Fitting a nanobody to a Hyphomicrobiales toxin

This site on a toxin from Hyphomicrobiales mixes oily side chains with acidic and basic ones across helix, strand and loop. A binder must cover the greasy parts without stranding polar groups that give up their water. All structures and binding effects here are computed, not measured.

Target sequence: MDIRWSDEKNDLLKLKFGFGFERIIIALSDGKLLSDRHHVNEERYPHQRQLIIEIEAYAFVVPYVETEDGIFLKTFFPSRKATRDYLKGEAP

Starting nanobody: QVQLQESGGGLVQAGGSLRLSCAASGSSISGLWAGWYRQAPGKQREFVAISYRRITQYAGSVKGRFTISRDNAKNTVYLQMNSLEPEDTAVYYCNVLRDSTHYWGQGTQVTVSA

The predicted pose of the binder on its target:
Amino acid sequence: MDIRWSDEKNDLLKLKFGFGFERIIIALSDGKLLSDRHHVNEERYPHQRQLIIEIEAYAFVVPYVETEDGIFLKTFFPSRKATRDYLKGEAP
Amino acid sequence: QVQLQESGGGLVQAGGSLRLSCAASGSSISGLWAGWYRQAPGKQREFVAISYRRITQYAGSVKGRFTISRDNAKNTVYLQMNSLEPEDTAVYYCNVLRDSTHYWGQGTQVTVSA
Repeated sequence: MDIRWSDEKNDLLKLKFGFGFERIIIALSDGKLLSDRHHVNEERYPHQRQLIIEIEAYAFVVPYVETEDGIFLKTFFPSRKATRDYLKGEAP
Repeated sequence: QVQLQESGGGLVQAGGSLRLSCAASGSSISGLWAGWYRQAPGKQREFVAISYRRITQYAGSVKGRFTISRDNAKNTVYLQMNSLEPEDTAVYYCNVLRDSTHYWGQGTQVTVSA
């Protein structure tokens, strides 16, 4: 059982953000899980869910799918809306 | 609306073991993130462990000594604490995440004497 991801995607995320999925694992181990919700487009992605994770006072959306023994993280991105909704970041 | 009740705390000598239980009611915790936090006097609440299905994650200070587990039939989450140290002394709180709301129990005191 584990949390897995694509190594190729992880390399791309590291180039883009300066960190990869490993930072999500650290955030989980720091108690920074804010939400676990259905994907906003349930019709197109009925089996995907989203973790909302706090990293350095900003919220990241982490789409994932369940596997037989764990979860597979698809990507992550910062969200202004999630930061506002969960962390009192910015007003709408 | 989830209600959580912790039990199993107490006084134990260093090196000893305790098993905490968190009974949930009002909703099934199967398929939900559930975990344990603790708060020592004068300190902020800190993360201990979290579980989702068969996924577990632990704070670095307890990894290898503590084990989180579940019994879905009893709607209960456990924390097995081995090799206890005085710095593990704290009130231990159960937490369940349902939708976007974290639910908390009232806590159970664990005291580890030298």

Numbering runs sequentially along each chain, without an antibody scheme. Each candidate makes one swap in the parent sequence, the best nanobody so far.

Problem: Leucine goes in place of Ile55, a CDR2 residue resting on target Ile3, Gly70 and Ile71. Where is this candidate predicted to land relative to the parent sequence?

Solution: Below it. Leucine reaches target Met1, Asp2, Ile3 and Ile71 but leaves Gly70. Both side chains are equally greasy, so shape probably matters here. Ile55 stays.

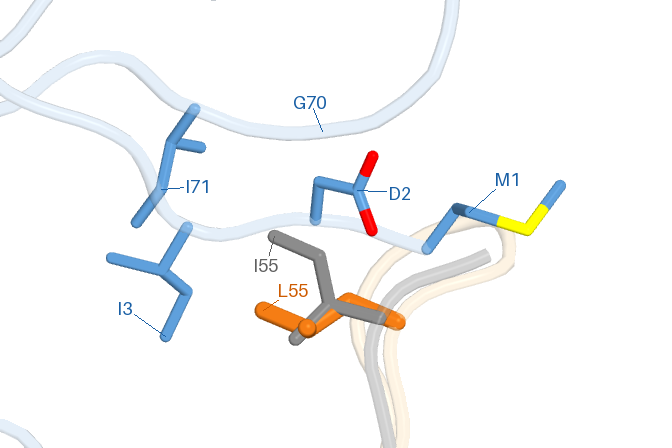
Leucine (new, orange) in place of Ile55 (old, gray), with target Met1, Asp2, Ile3, Gly70 and Ile71 in blue. Throughout, dashed lines are the polar contacts of just the one model drawn; the text counts only contacts that most of the models share.

Problem: Leucine goes in place of CDR1's Trp33, which covers target Leu28, Leu33, Asp36 and Leu51 and hydrogen-bonds to Asp36. True or false: predicted binding is about equal?

Solution: False; it is far worse, and no reliable binding arrangement emerges. Leucine offers neither the broad ring nor its NH donor, which plausibly anchor the interface. Trp33 stays.

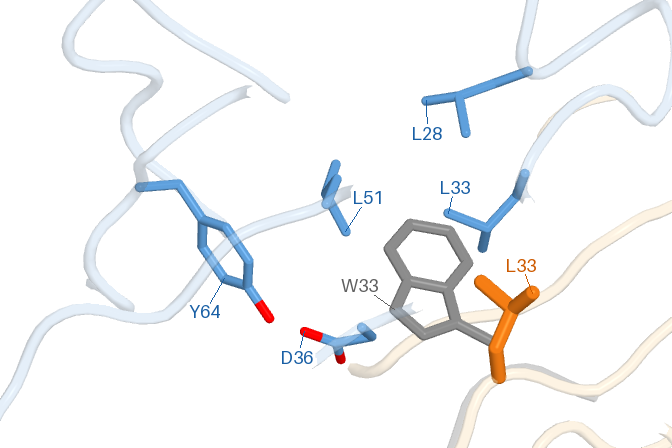
Leucine in place of Trp33, laid onto the parent's pose, near target Leu28, Leu33, Asp36 and Leu51.

Problem: Glutamate goes in place of CDR3's Asp99, whose backbone hydrogen-bonds to target Ser35. Is the candidate predicted to bind more tightly?

Solution: Yes, more tightly. It keeps that bond, adds a backbone-to-backbone bond with target Asp36 and forms a salt bridge with target Arg49. The extra methylene probably brings the charge within reach. Glu99 joins the parent sequence.

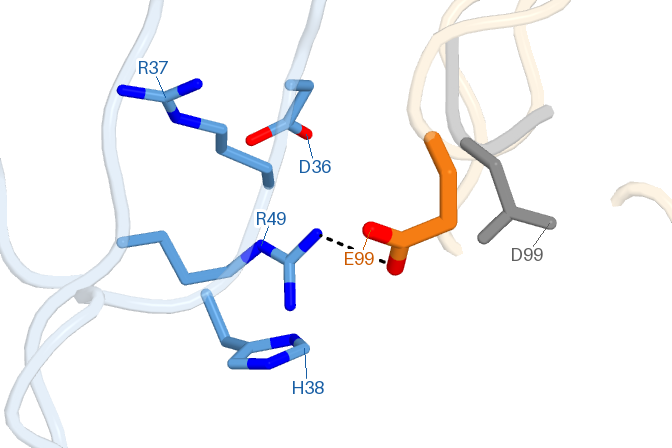
Glutamate in place of Asp99, near target Asp36, Arg37, His38 and Arg49.

Problem: Lysine goes in place of CDR2's Tyr58, which only grazes target Ser29. Is this a predicted upgrade?

Solution: No, more of a sidegrade. Lysine also just grazes Ser29, while binder Tyr52 settles against target Glu66. Position 58 seems too peripheral to matter much, and tyrosine stays.

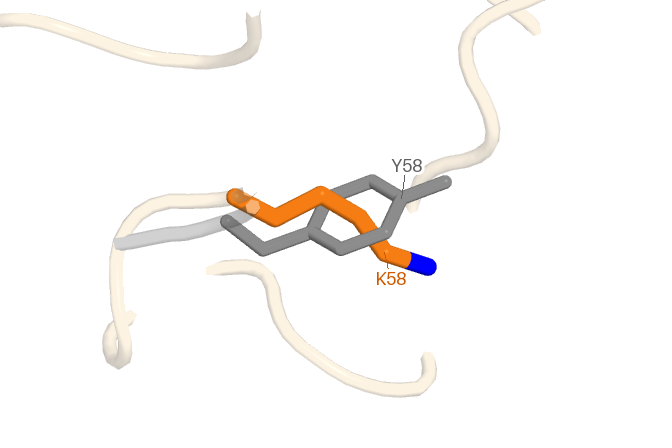
Lysine in place of Tyr58, with no target residue close enough to draw.

Problem: Isoleucine goes in place of CDR2's Tyr52, which hydrogen-bonds to target Glu66 and leans on Ile71. Is the prediction better, worse or a tie?

Solution: Worse. Isoleucine loses both contacts and merely brushes target Asp36, probably lacking the ring's reach. The swap is dropped.

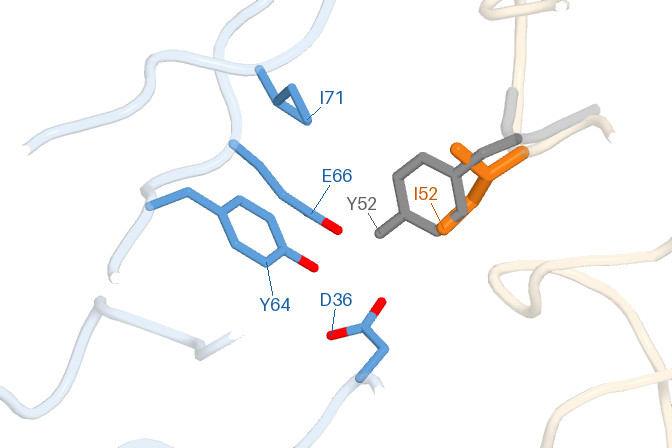
Isoleucine in place of Tyr52, near target Asp36, Tyr64, Glu66 and Ile71.

Problem: Serine goes in place of Ile55, now nestled against target Asp2, Ile3, Gly70 and Ile71. Where does predicted binding land?

Solution: Far below the parent's. Serine skims the first three and misses Ile71. Binder Tyr52 gains a hydrogen bond to target Tyr64, but Glu99 loses its salt bridge. A small polar group likely leaves this greasy patch uncovered, so Ile55 stays.

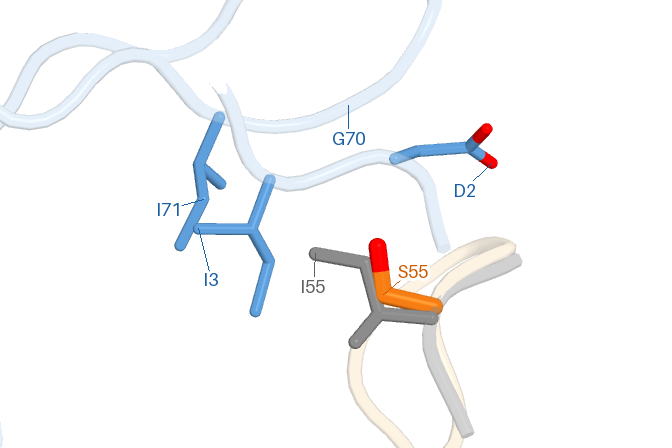
Serine in place of Ile55, near target Asp2, Ile3, Gly70 and Ile71.

Problem: Threonine goes in place of CDR2's Ile50, which lightly touches target Leu28 and Leu33. True or false: predicted binding is about equal?

Solution: True. Threonine makes no lasting target contact, and binder Arg54 loses its salt bridge to target Asp69. Isoleucine's light touch apparently adds little, but the parent sequence stands.

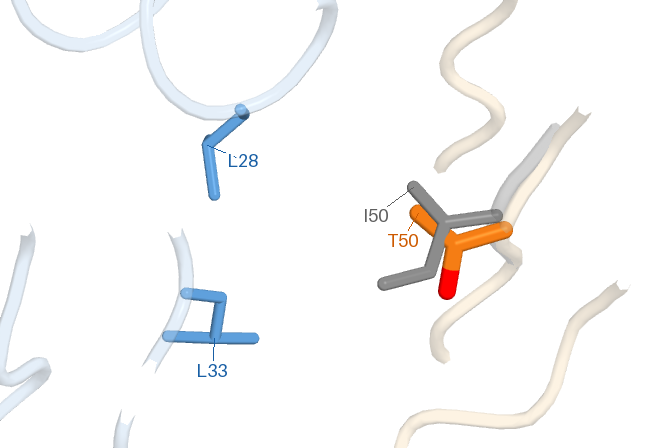
Threonine in place of Ile50, near target Leu28 and Leu33.

Problem: Lysine goes in place of CDR2's Arg53, which forms a salt bridge with target Glu66. Is tighter binding predicted?

Solution: Yes. Lysine keeps the bridge, hydrogen-bonds to the backbone of target Thr67 and lies against Asp69 and Gly70. Binder Arg54 also gains packing and a backbone-to-backbone bond with Asp69. The slimmer cation seems to fit this acidic loop more closely, and Lys53 is carried forward.

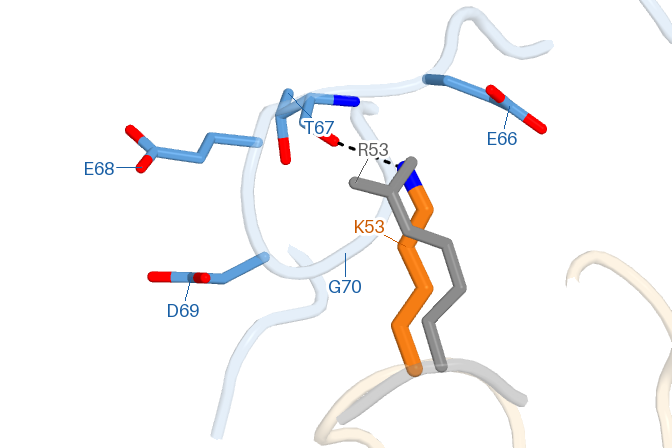
Lysine in place of Arg53, beside target Glu66 through Gly70.

Problem: Leucine goes in place of CDR3's Ser100, which hydrogen-bonds to target Ser35 and Tyr86 and sits against the latter. Is this a predicted upgrade?

Solution: No, a downgrade. Leucine still touches Tyr86, but both hydrogen bonds vanish, as does binder Glu99's salt bridge. Greasy bulk apparently cannot replace the hydroxyl, so Ser100 stays.

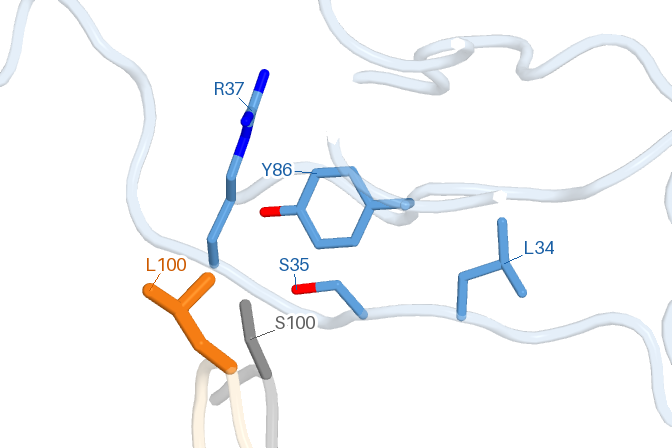
Leucine in place of Ser100, near target Leu34, Ser35, Arg37 and Tyr86.

Problem: Threonine goes in place of Lys53, which engages target Glu66, Thr67, Asp69 and Gly70. Is the prediction better, worse or a tie?

Solution: Worse. Threonine scarcely reaches Glu66, and binder Arg54 loses its backbone bond to Asp69. The acidic loop seems to need a long, positive partner. Lys53 stays.

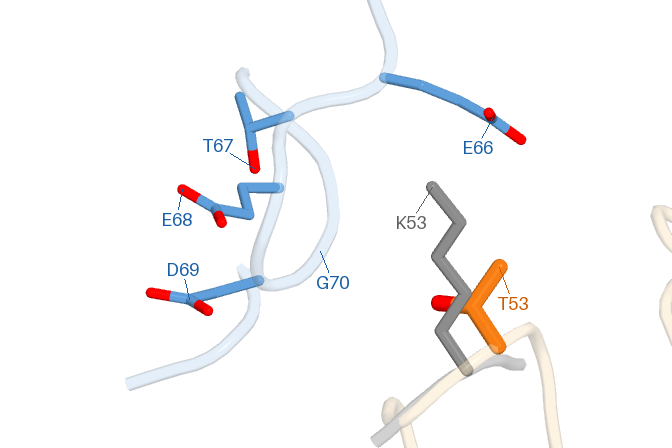
Threonine in place of Lys53, beside target Glu66 through Gly70.

Problem: Isoleucine goes in place of CDR2's Gln57, which rests on target Leu28 and hydrogen-bonds to Ser29. Where does predicted binding land?

Solution: On par with the parent's. Isoleucine lies against both helix residues, while binder Trp33 slips off Leu28. New packing may offset the lost contacts. Gln57 is retained.

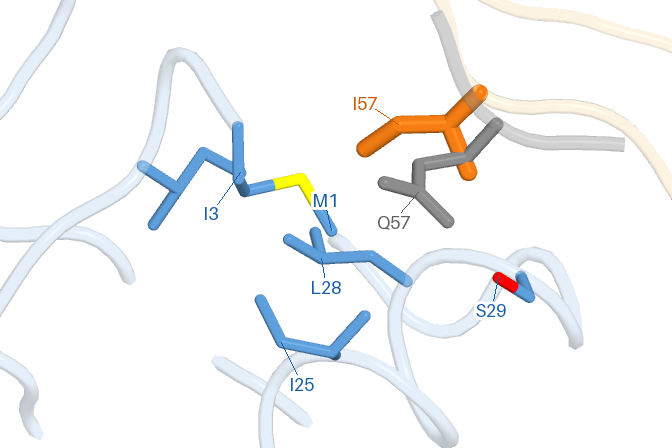
Isoleucine in place of Gln57, near target Ile25, Leu28 and Ser29.

Problem: Glycine goes in place of Tyr52, the partner of target Glu66 and Ile71. True or false: predicted binding is about equal?

Solution: False; it is worse. Glycine holds no contact, and binder Trp33 leaves target Leu28. Binder Lys53 abandons target Thr67 and Asp69 to pair with Asp36, close to the like charge of Arg49. The ring may help position its neighbours, and it stays.

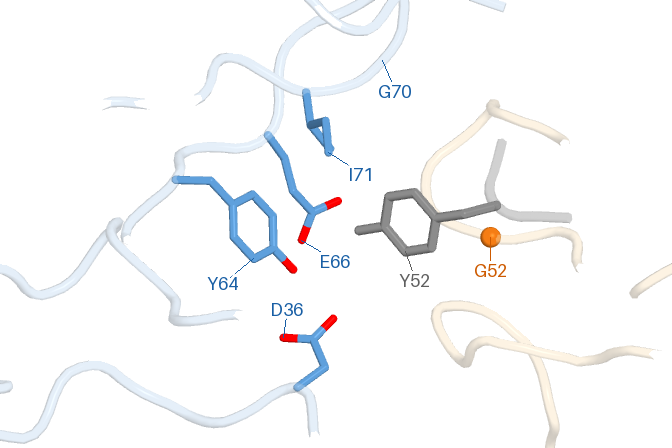
Glycine in place of Tyr52, near target Asp36, Tyr64, Glu66 and Ile71.

Problem: Tyrosine goes in place of Ile50, at the fringe of target Leu28 and Leu33. Is tighter binding predicted?

Solution: No, much weaker binding. Tyrosine presses on Leu33, but binder Lys53 loses target Thr67 and Asp69, and Arg54 loses its backbone bond to Asp69. The bulky ring probably pushes CDR2 out of position. Ile50 stays.

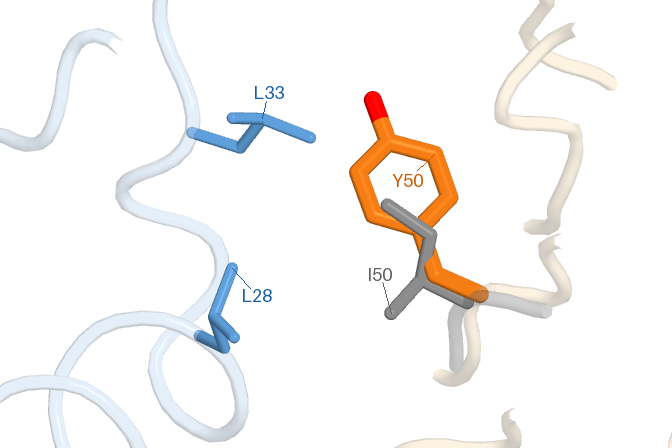
Tyrosine in place of Ile50, near target Leu28 and Leu33.

Problem: Isoleucine goes in place of Trp33, which now spans target Leu28, Leu33, Asp36, Leu51 and Ile71 and still hydrogen-bonds to Asp36. Is this a predicted upgrade?

Solution: No, a severe downgrade, with no trustworthy model of the complex. As with leucine, greasiness alone seems unable to substitute for the indole. Trp33 stays.

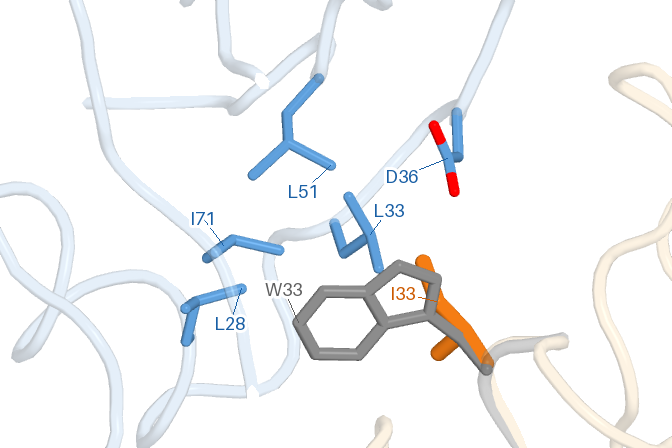
Isoleucine in place of Trp33, laid onto the parent's pose, near target Leu28, Leu33, Asp36, Leu51 and Ile71.

Problem: Leucine goes in place of Ile50, with its faint contacts to target Leu28 and Leu33. Is the prediction better, worse or a tie?

Solution: A tie. Leucine settles on Leu28, while binder Arg54 loses its salt bridge to target Asp69. Modestly sized side chains appear interchangeable here, and Ile50 remains.

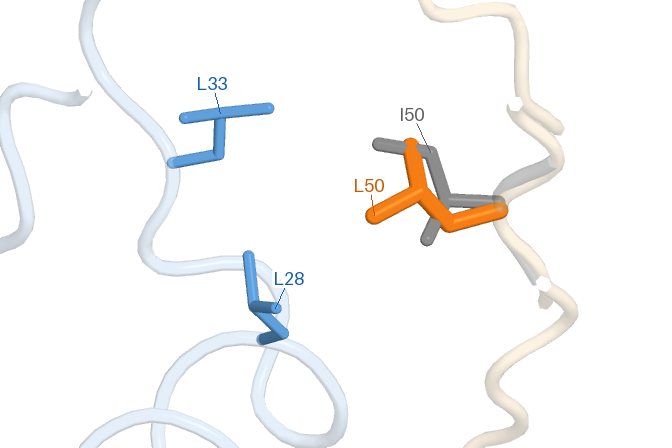
Leucine in place of Ile50, near target Leu28 and Leu33.

Problem: Threonine goes in place of CDR3's Leu97, which lies on target Leu33 and Ser35. Where does predicted binding land?

Solution: Far below the parent's. Threonine only skims target Leu33 through Asp36. Binder Ser100 loses its bond to Ser35, and Arg54 its backbone bond to target Asp69. The shorter, polar side chain likely underfills the space. Leu97 stays.

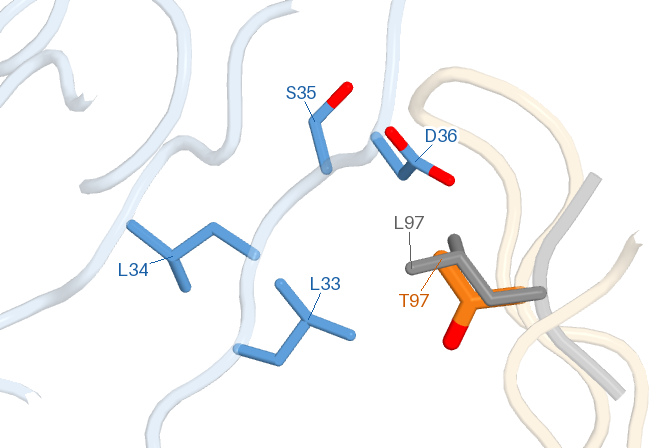
Threonine in place of Leu97, beside target Leu33 through Asp36.

Problem: Phenylalanine goes in place of Leu97, over the same target Leu33 and Ser35. True or false: predicted binding is about equal?

Solution: False; it is worse. The ring keeps both contacts and binder Arg54 gains one with target Asp2, but binder His102 loses its hydrogen bond to target Leu33's backbone and Trp33 leaves target Leu28. Extra bulk may displace these residues, so Leu97 stays.

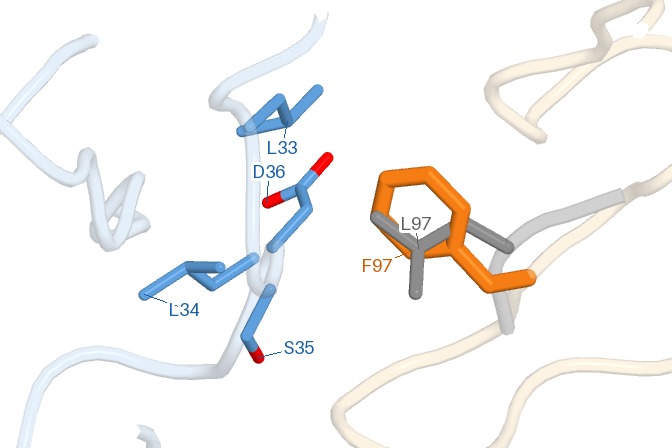
Phenylalanine in place of Leu97, beside target Leu33 through Asp36.

Problem: Phenylalanine goes in place of Tyr52, which hydrogen-bonds to target Glu66 and leans on Ile71. Is tighter binding predicted?

Solution: Yes. The hydrogen bond is gone, yet the ring rests against both residues. Given the isoleucine and glycine results, the ring appears to be what counts; the hydroxyl may not repay the cost of shedding water. Phe52 is kept.

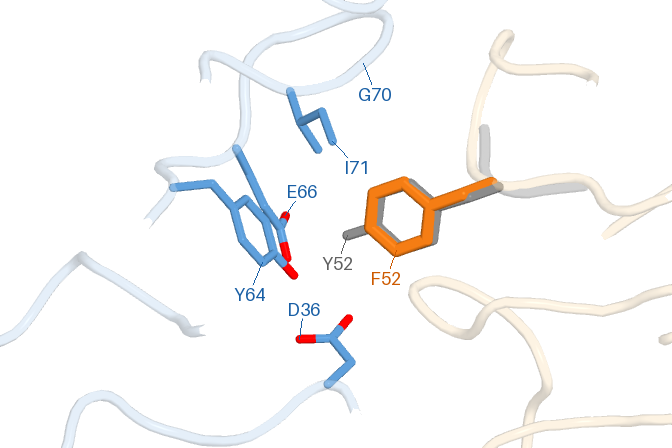
Phenylalanine in place of Tyr52, near target Asp36, Tyr64, Glu66 and Ile71.

The best design combines Phe52, Lys53 and Glu99. It has a confidently modelled interface and is predicted to bind far better than the starting nanobody.

Final nanobody: QVQLQESGGGLVQAGGSLRLSCAASGSSISGLWAGWYRQAPGKQREFVAISFKRITQYAGSVKGRFTISRDNAKNTVYLQMNSLEPEDTAVYYCNVLRESTHYWGQGTQVTVSA

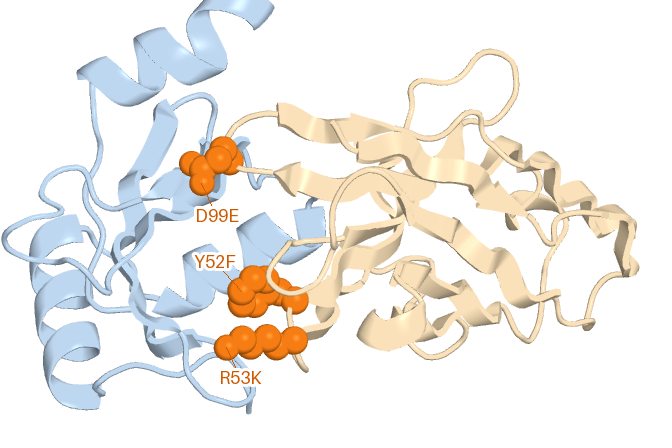
The final complex, target pale blue and binder pale orange, with side chains that differ from the start as orange spheres.

The predictions favor a hydrophobic core with closely fitted polar partners around it. The core needs tryptophan at binder position 33, over the target's leucines and bonded to Asp36; phenylalanine at 52 and isoleucine at 55, against target Ile71; and leucine at 97, on target Leu33 and Ser35. Around it, lysine at 53 suits the target's acidic loop, glutamate at 99 reaches target Arg49, and serine at 100 bonds to target Ser35 and Tyr86. Binder Phe47, Arg54 and His102 also make contacts, but were never varied.

Binder positions 57 and 58 tolerate the swaps tried, as does 50 while its side chain stays modest. The predictions argue against losing the ring at 33 or 52, small polar residues at 53, 55 or 97, aromatic bulk at 50 or 97, and leucine at 55 or 100.